Biochemist: A lysine juts from a helix of the target, a bacterial DUF6883 domain-containing protein, and meets acidic side chains on a helical minibinder.

The target is: MSGAASREAPIFHNMSDAVVSEAKVRDYLLATSHPDGRGKATFFLARGFTPQDWHEMADALRAQGSENPVERYESTPYGRKIIVRCHMVTPDGRNPCILTVWMEEDGKPIRLVTAYPG

The binder starts as: MKEKAEKLLKAMKELYKIYEENKEKFEKFPNYLDGLDVDEFWGKMQMLQRLLKNGEEISEEKYNEILENKEEFEERLYDLLKLIQ

The predicted pose of the binder on its target:
Amino acid sequence: MSGAASREAPIFHNMSDAVVSEAKVRDYLLATSHPDGRGKATFFLARGFTPQDWHEMADALRAQGSENPVERYESTPYGRKIIVRCHMVTPDGRNPCILTVWMEEDGKPIRLVTAYPG
Amino acid sequence: MKEKAEKLLKAMKELYKIYEENKEKFEKFPNYLDGLDVDEFWGKMQMLQRLLKNGEEISEEKYNEILENKEEFEERLYDLLKLIQ
């Protein structure tokens, strides 16, 4: 059953060229070594992502960021955050709702800051 | 390359220690803290450590990418340090 129709005009950002670094994905989001990040890593590994194929997860994150509407913006002293919620395509086919946070700073490409279950 | 990468990793670990020692105080300034991108910095440290331990080649491009990240982290860390004096 599809959800209720939206009453707002959604805003979408194109994240296809956004930076999603190897360090962020392979060495943080998919790594269980950091106590603060272990829960995220456990979640994404269970969805079928692997560190060896980190490019696959990076592409999935860019797609999630591009294919879902912006939930909100938040200002920082260095630029603004773009927060995008919901479905990310995952290898296990569950396609969970996640929240991604992107940073937009003058003179830089947009980059992924973090991702977690929404 | 190996020697300078090891020096960079050491410098990054020292910066991370300063962050950890002050992180509760930094939480009073969440918008500045968000700009620090601690997760990227941690990931860069872990990547560099992994490459060195495995004996993997570290290209000049990858080294410079990590160095640039370290320099930005350091600058923004000092912004936060000034705020919490």

Structural biologist: The structures are computed, and so is every change in binding described here; none is a measurement. That lysine is Lys24, in a site spanning helices, strands and loops.

Biochemist: What happens with asparagine in place of the binder's Gly35, valine in place of Asp39 and aspartate in place of Glu72?

Structural biologist: That variant scores far below the starting design. Asn35 adds hydrogen bonds to the target's Thr76 and Glu105, and Asp72 still pairs with its Lys108. But Val39 cannot hydrogen-bond to target Tyr28, and binder Arg50 loses its salt bridge to Glu22. Those losses may outweigh the gains.

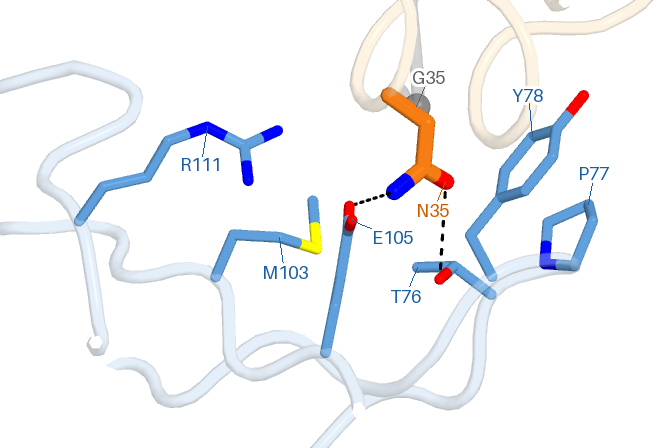
Asparagine in place of Gly35 near Thr76, Tyr78 and Glu105, with the old side chain gray, the new orange and target residues blue. These views use one predicted model apiece and draw its polar contacts as dashes; some don't hold up in repeat predictions, and the text doesn't count them.

Biochemist: And phenylalanine in place of Tyr16, valine in place of Gly43 and histidine in place of Lys44?

Structural biologist: The combination is predicted to be strongly deleterious. Phe16 lacks the hydroxyl that bonded to the target's His34, and His44 only grazes its Ala23, where lysine packed. Val43 presses against target Ala23, Asp27 and Tyr28, perhaps crowding a spot that suits glycine.

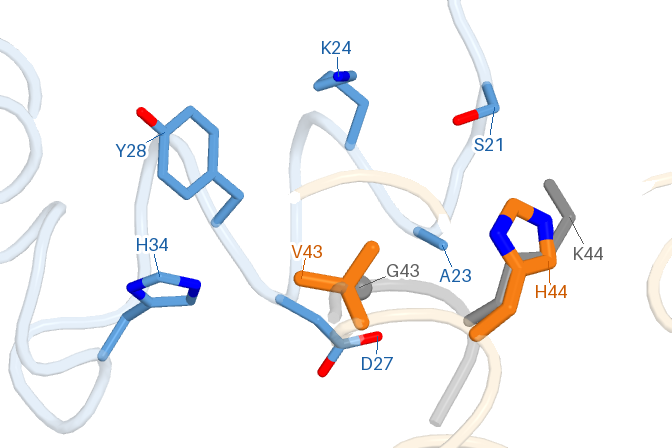
Valine in place of Gly43 and histidine in place of Lys44, near Ala23, Asp27 and Tyr28.

Biochemist: What about arginine in place of Met47, in the third helix?

Structural biologist: It scores below the starting design. Methionine lay against the target's Glu22 and Ala23. Arginine forms a salt bridge with Glu22 instead, while binder Arg50 and Lys62 lose theirs, so it seems to compete for an already paired charge.

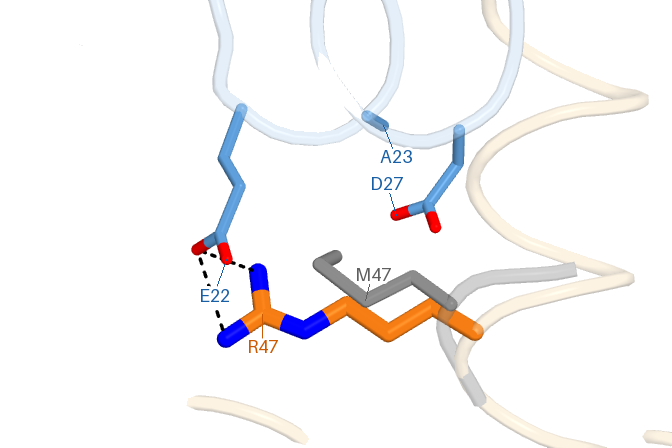
Arginine in place of Met47, beside Glu22, Ala23 and Asp27.

Biochemist: Take isoleucine in place of Asp37, aspartate in place of Glu40 and methionine in place of Lys44.

Structural biologist: Together they score far below the start. Asp40 keeps the salt bridge to the target's Lys24 but misses its Ser21, and Met44 still rests on its Ala23. Ile37 gives up salt bridges to both Lys24 and Arg111, plausibly the heavier loss.

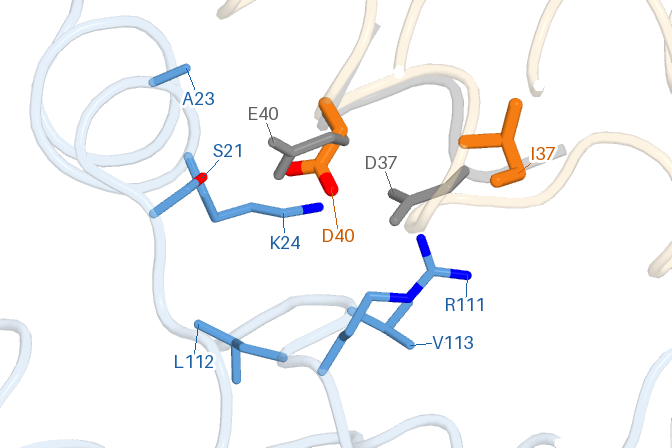
Aspartate in place of Glu40 and isoleucine in place of Asp37, near Ser21, Lys24 and Arg111.

Biochemist: And alanine in place of Asp37, alone?

Structural biologist: The predicted effect is strongly deleterious. This loop aspartate bridged the target's Lys24 and Arg111, whereas alanine merely brushes Arg111. With nothing else substituted, the result points to a need for a carboxylate between those positive charges.

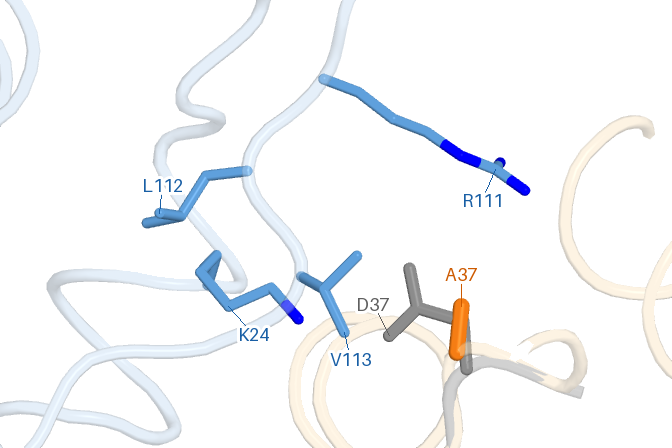
Alanine in place of Asp37, near Lys24 and Arg111.

Biochemist: How about glutamine in place of Tyr32, arginine in place of Met47 and lysine in place of Arg76?

Structural biologist: This scores far below the start, and its placement is too uncertain to read new contacts. Tyr32 had covered the target's Pro77 and Tyr78, and Arg76 had packed on that tyrosine while pairing with Glu105. Losing those contacts could add to the cost already seen with Arg47.

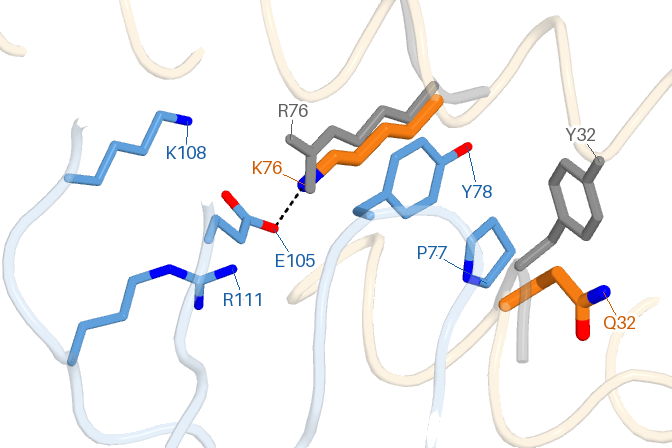
Lysine in place of Arg76 and glutamine in place of Tyr32, with Pro77, Tyr78 and Glu105.

Biochemist: Suppose we have aspartate in place of Tyr32, asparagine in place of Asp37 and glycine in place of Arg50.

Structural biologist: A strongly deleterious result is predicted, with no reliable binding position. The substitutions remove an aromatic ring, the charge facing the target's Lys24 and Arg111, and the arginine bridging its Glu22 and Asp27. Their shares cannot be separated.

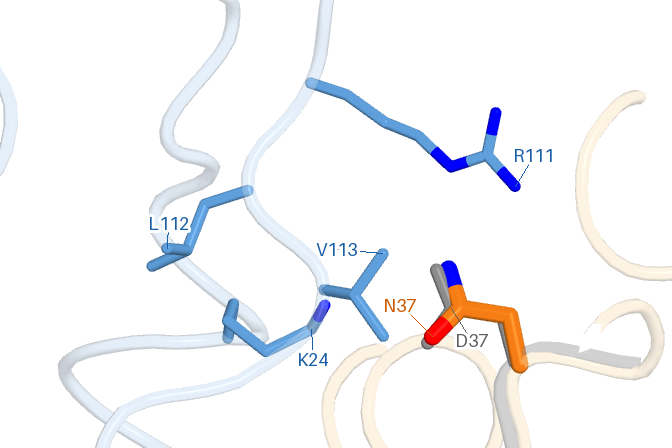
Asparagine in place of Asp37 near Lys24 and Arg111, with the variant overlaid on the earlier design's pose.

Biochemist: What does leucine in place of Asp34 do, in the second helix?

Structural biologist: It is predicted to be neutral, so the starting design stays. Leucine still packs against the target's Lys81, losing the salt bridge but also a like-charge encounter with its Glu74. Those effects may cancel.

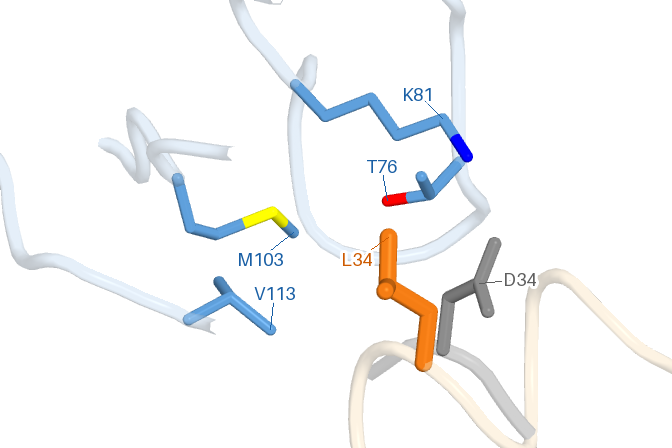
Leucine in place of Asp34, near Thr76, Lys81 and Val113.

Biochemist: And isoleucine in place of Glu40, histidine in place of Lys62 and arginine in place of Asp79?

Structural biologist: The variant scores well below the start, a large drop. Ile40 leaves the target's Ser21 and Lys24, and Arg79 packs on its Tyr78 without the former hydrogen bond. Target Glu22 loses its salt bridges from positions 62 and 50, suggesting a wider disruption.

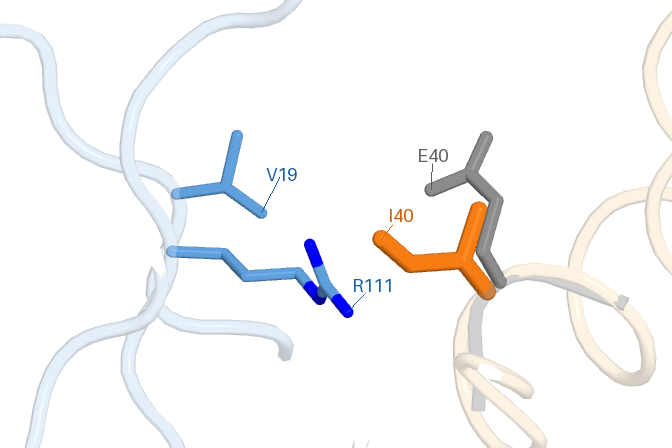
Isoleucine in place of Glu40 near Val19 and Arg111, with the old binder overlaid on the new pose.

Biochemist: Consider isoleucine in place of Asn31, phenylalanine in place of Gly35 and tryptophan in place of Arg76.

Structural biologist: These are predicted to be strongly deleterious together. Ile31 shifts from the target's Pro77 to its Thr76, and Phe35 packs broadly, reaching Tyr78 and Met103. Yet Trp76 has no charge for target Glu105, and binder Tyr32 slips off Pro77. The added bulk may displace existing contacts.

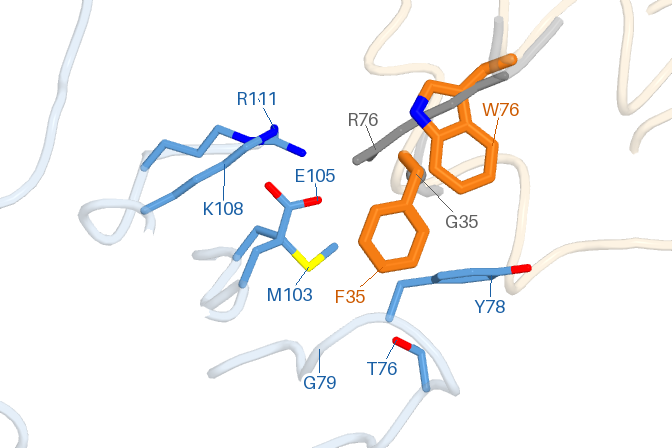
Phenylalanine in place of Gly35 and tryptophan in place of Arg76, near Tyr78, Met103 and Glu105.

Biochemist: What about tyrosine in place of Lys44?

Structural biologist: It scores above the start and becomes the best design so far. Both residues pack on the target's Ala23, so the contacts don't explain the gain. A broad ring may cover that methyl group better than a flexible lysine.

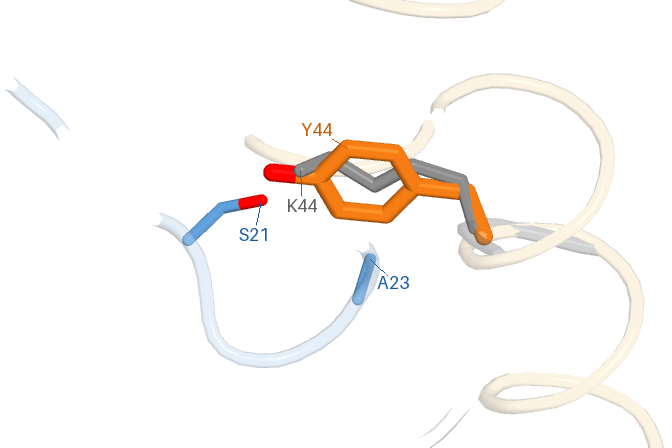
Tyrosine in place of Lys44, beside Ser21 and Ala23.

Biochemist: With Tyr44 kept, what about asparagine in place of Asp39, serine in place of Glu40 and glutamine in place of Arg50?

Structural biologist: That scores far below the best design so far. Asn39 and Ser40 hydrogen-bond to the target's Lys24, but position 40's salt bridge and position 39's bond to Tyr28 disappear. Gln50 holds neither target Glu22 nor Asp27. Neutral polar groups seem unable to replace this set of charges.

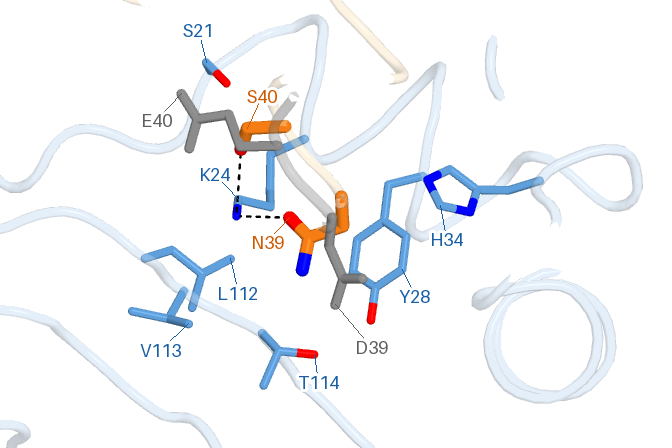
Asparagine in place of Asp39 and serine in place of Glu40, near Ser21, Lys24 and Tyr28.

Biochemist: And alanine in place of Tyr32, proline in place of Gly43 and lysine in place of Arg76?

Structural biologist: The prediction is strongly deleterious. Ala32 no longer reaches the target's Pro77 and Tyr78. Lys76 loses Tyr78 and Glu105 while remaining near the like-charged Lys108. Pro43 packs on target Ala23 and Tyr28, though proline may distort the third helix.

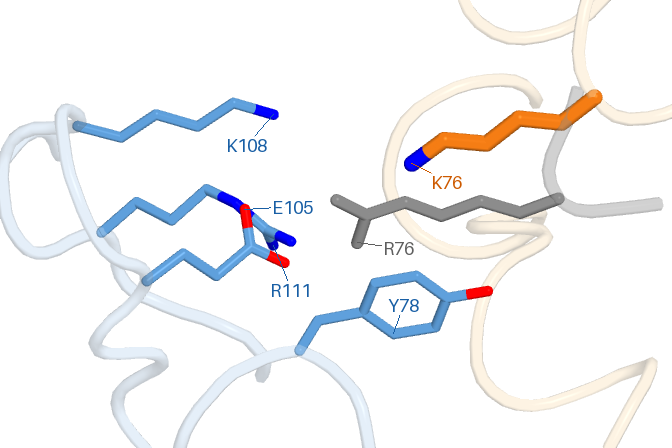
Lysine in place of Arg76, near Tyr78, Glu105 and Lys108.

Biochemist: How do glutamate in place of Asp34, tyrosine in place of Asp37 and lysine in place of Arg76 fare?

Structural biologist: They score below the best design so far. Glu34 lets go of the target's Lys81, Tyr37 forfeits the salt bridge to its Lys24, and Lys76 touches its Tyr78 without pairing with Glu105. Keeping a charge evidently does not guarantee keeping its partner.

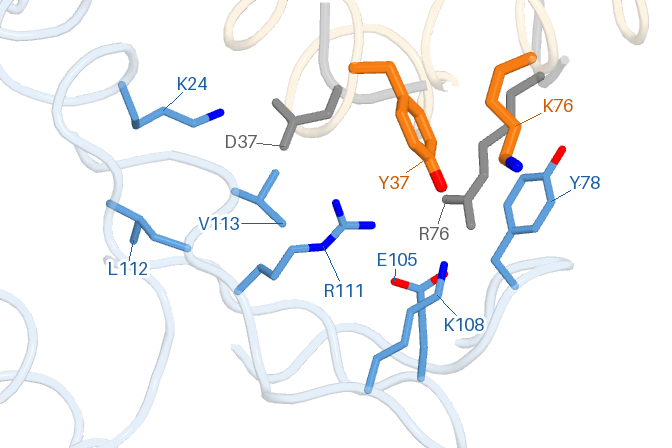
Lysine in place of Arg76 and tyrosine in place of Asp37, with Lys24, Tyr78, Glu105 and Arg111.

Biochemist: Take proline in place of Val38, asparagine in place of Gln46 and lysine in place of Leu51.

Structural biologist: The set is predicted to be beneficial, and all three carry forward. Gln46 only skimmed the target's Asp27, whereas the shorter Asn46 packs against it and hydrogen-bonds to its backbone. Binder Met47 now reaches Asp27 too. Positions 38 and 51 make no lasting contact before or after, but could help indirectly, since proline often suits the start of a helix.

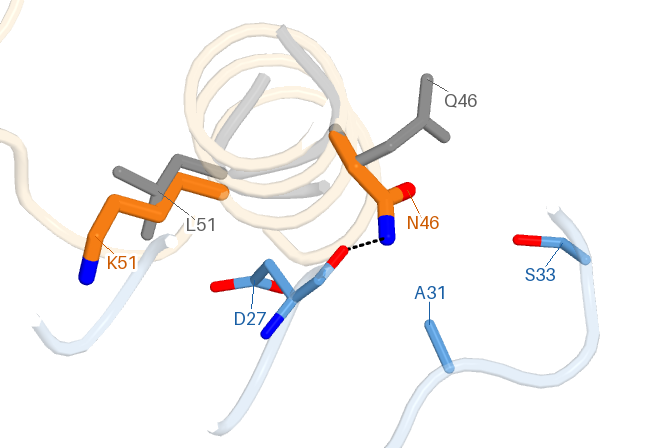
Asparagine in place of Gln46 and lysine in place of Leu51, with Asp27, Ala31 and Ser33.

Biochemist: And isoleucine in place of Leu33, leucine in place of Met47 and lysine in place of the binder's Tyr78?

Structural biologist: This variant scores above the best design so far and replaces it. Leu47 covers the target's Glu22, Ala23 and Asp27 as methionine did, while positions 33 and 78 stay out of steady contact. Binder Asn31 gains a hydrogen bond to target Lys81, but the contacts don't reveal which substitution helps.

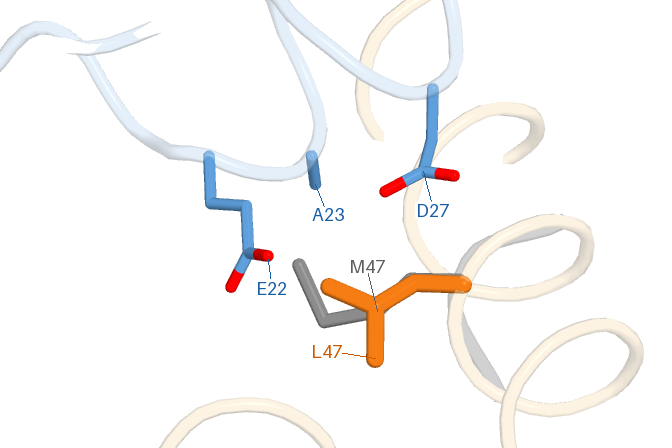
Leucine in place of Met47, against Glu22, Ala23 and Asp27.

Biochemist: What about leucine in place of Glu40?

Structural biologist: It is predicted to be neutral and is not kept. Leucine exchanges the hydrogen bond to the target's Ser21 and salt bridge to its Lys24 for packing on Ala23 and Lys24. Binder Tyr16 also loses its bond to His34. Nonpolar contact apparently compensates, so the earlier drops need not reflect Glu40's charge.

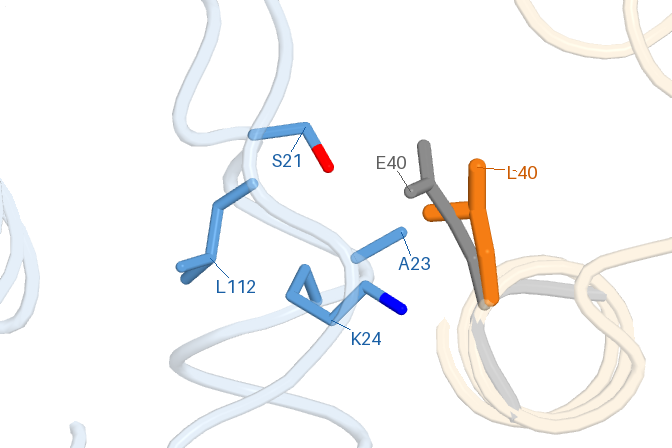
Leucine in place of Glu40, near Ser21, Ala23 and Lys24.

Biochemist: Which design comes out best overall?

Structural biologist: The one carrying Ile33, Pro38, Tyr44, Asn46, Leu47, Lys51 and Lys78. It scores far above the start, with a confidently predicted interface.

Its sequence is: MKEKAEKLLKAMKELYKIYEENKEKFEKFPNYIDGLDPDEFWGYMNLLQRKLKNGEEISEEKYNEILENKEEFEERLKDLLKLIQ

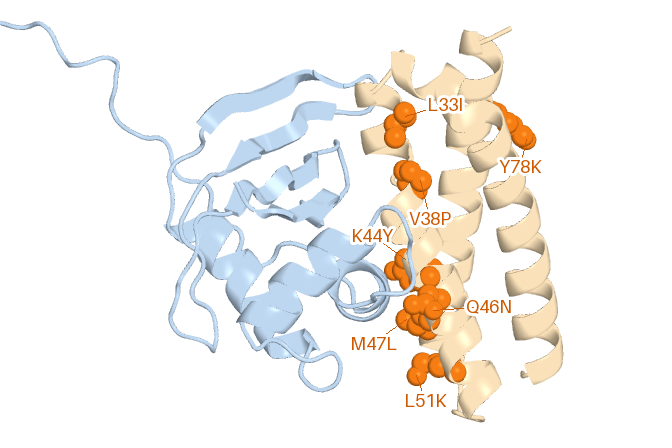
The final complex, target pale blue and binder pale orange, with side chains that differ from the start as orange spheres.

Biochemist: So what does this target want from a binder?

Structural biologist: Most clearly, the predictions favor aspartate at binder position 37, between the target's Lys24 and Arg111, and tyrosine at 44, over its Ala23. Position 47 suits an uncharged leucine or methionine, leaving target Glu22 to binder Arg50 and Lys62.

Evidence from combined substitutions is less direct. It favors binder Asn46 against the Asp27 backbone, Asp39 bonded to Tyr28, Tyr32 over Pro77 and Tyr78, and Arg76 paired with Glu105. Positions 34 and 40 accept either their original acid or leucine.

The predictions argue against removing the carboxylate at 37 or putting arginine at 47 and, more tentatively, against enlarging the glycines at 35 and 43.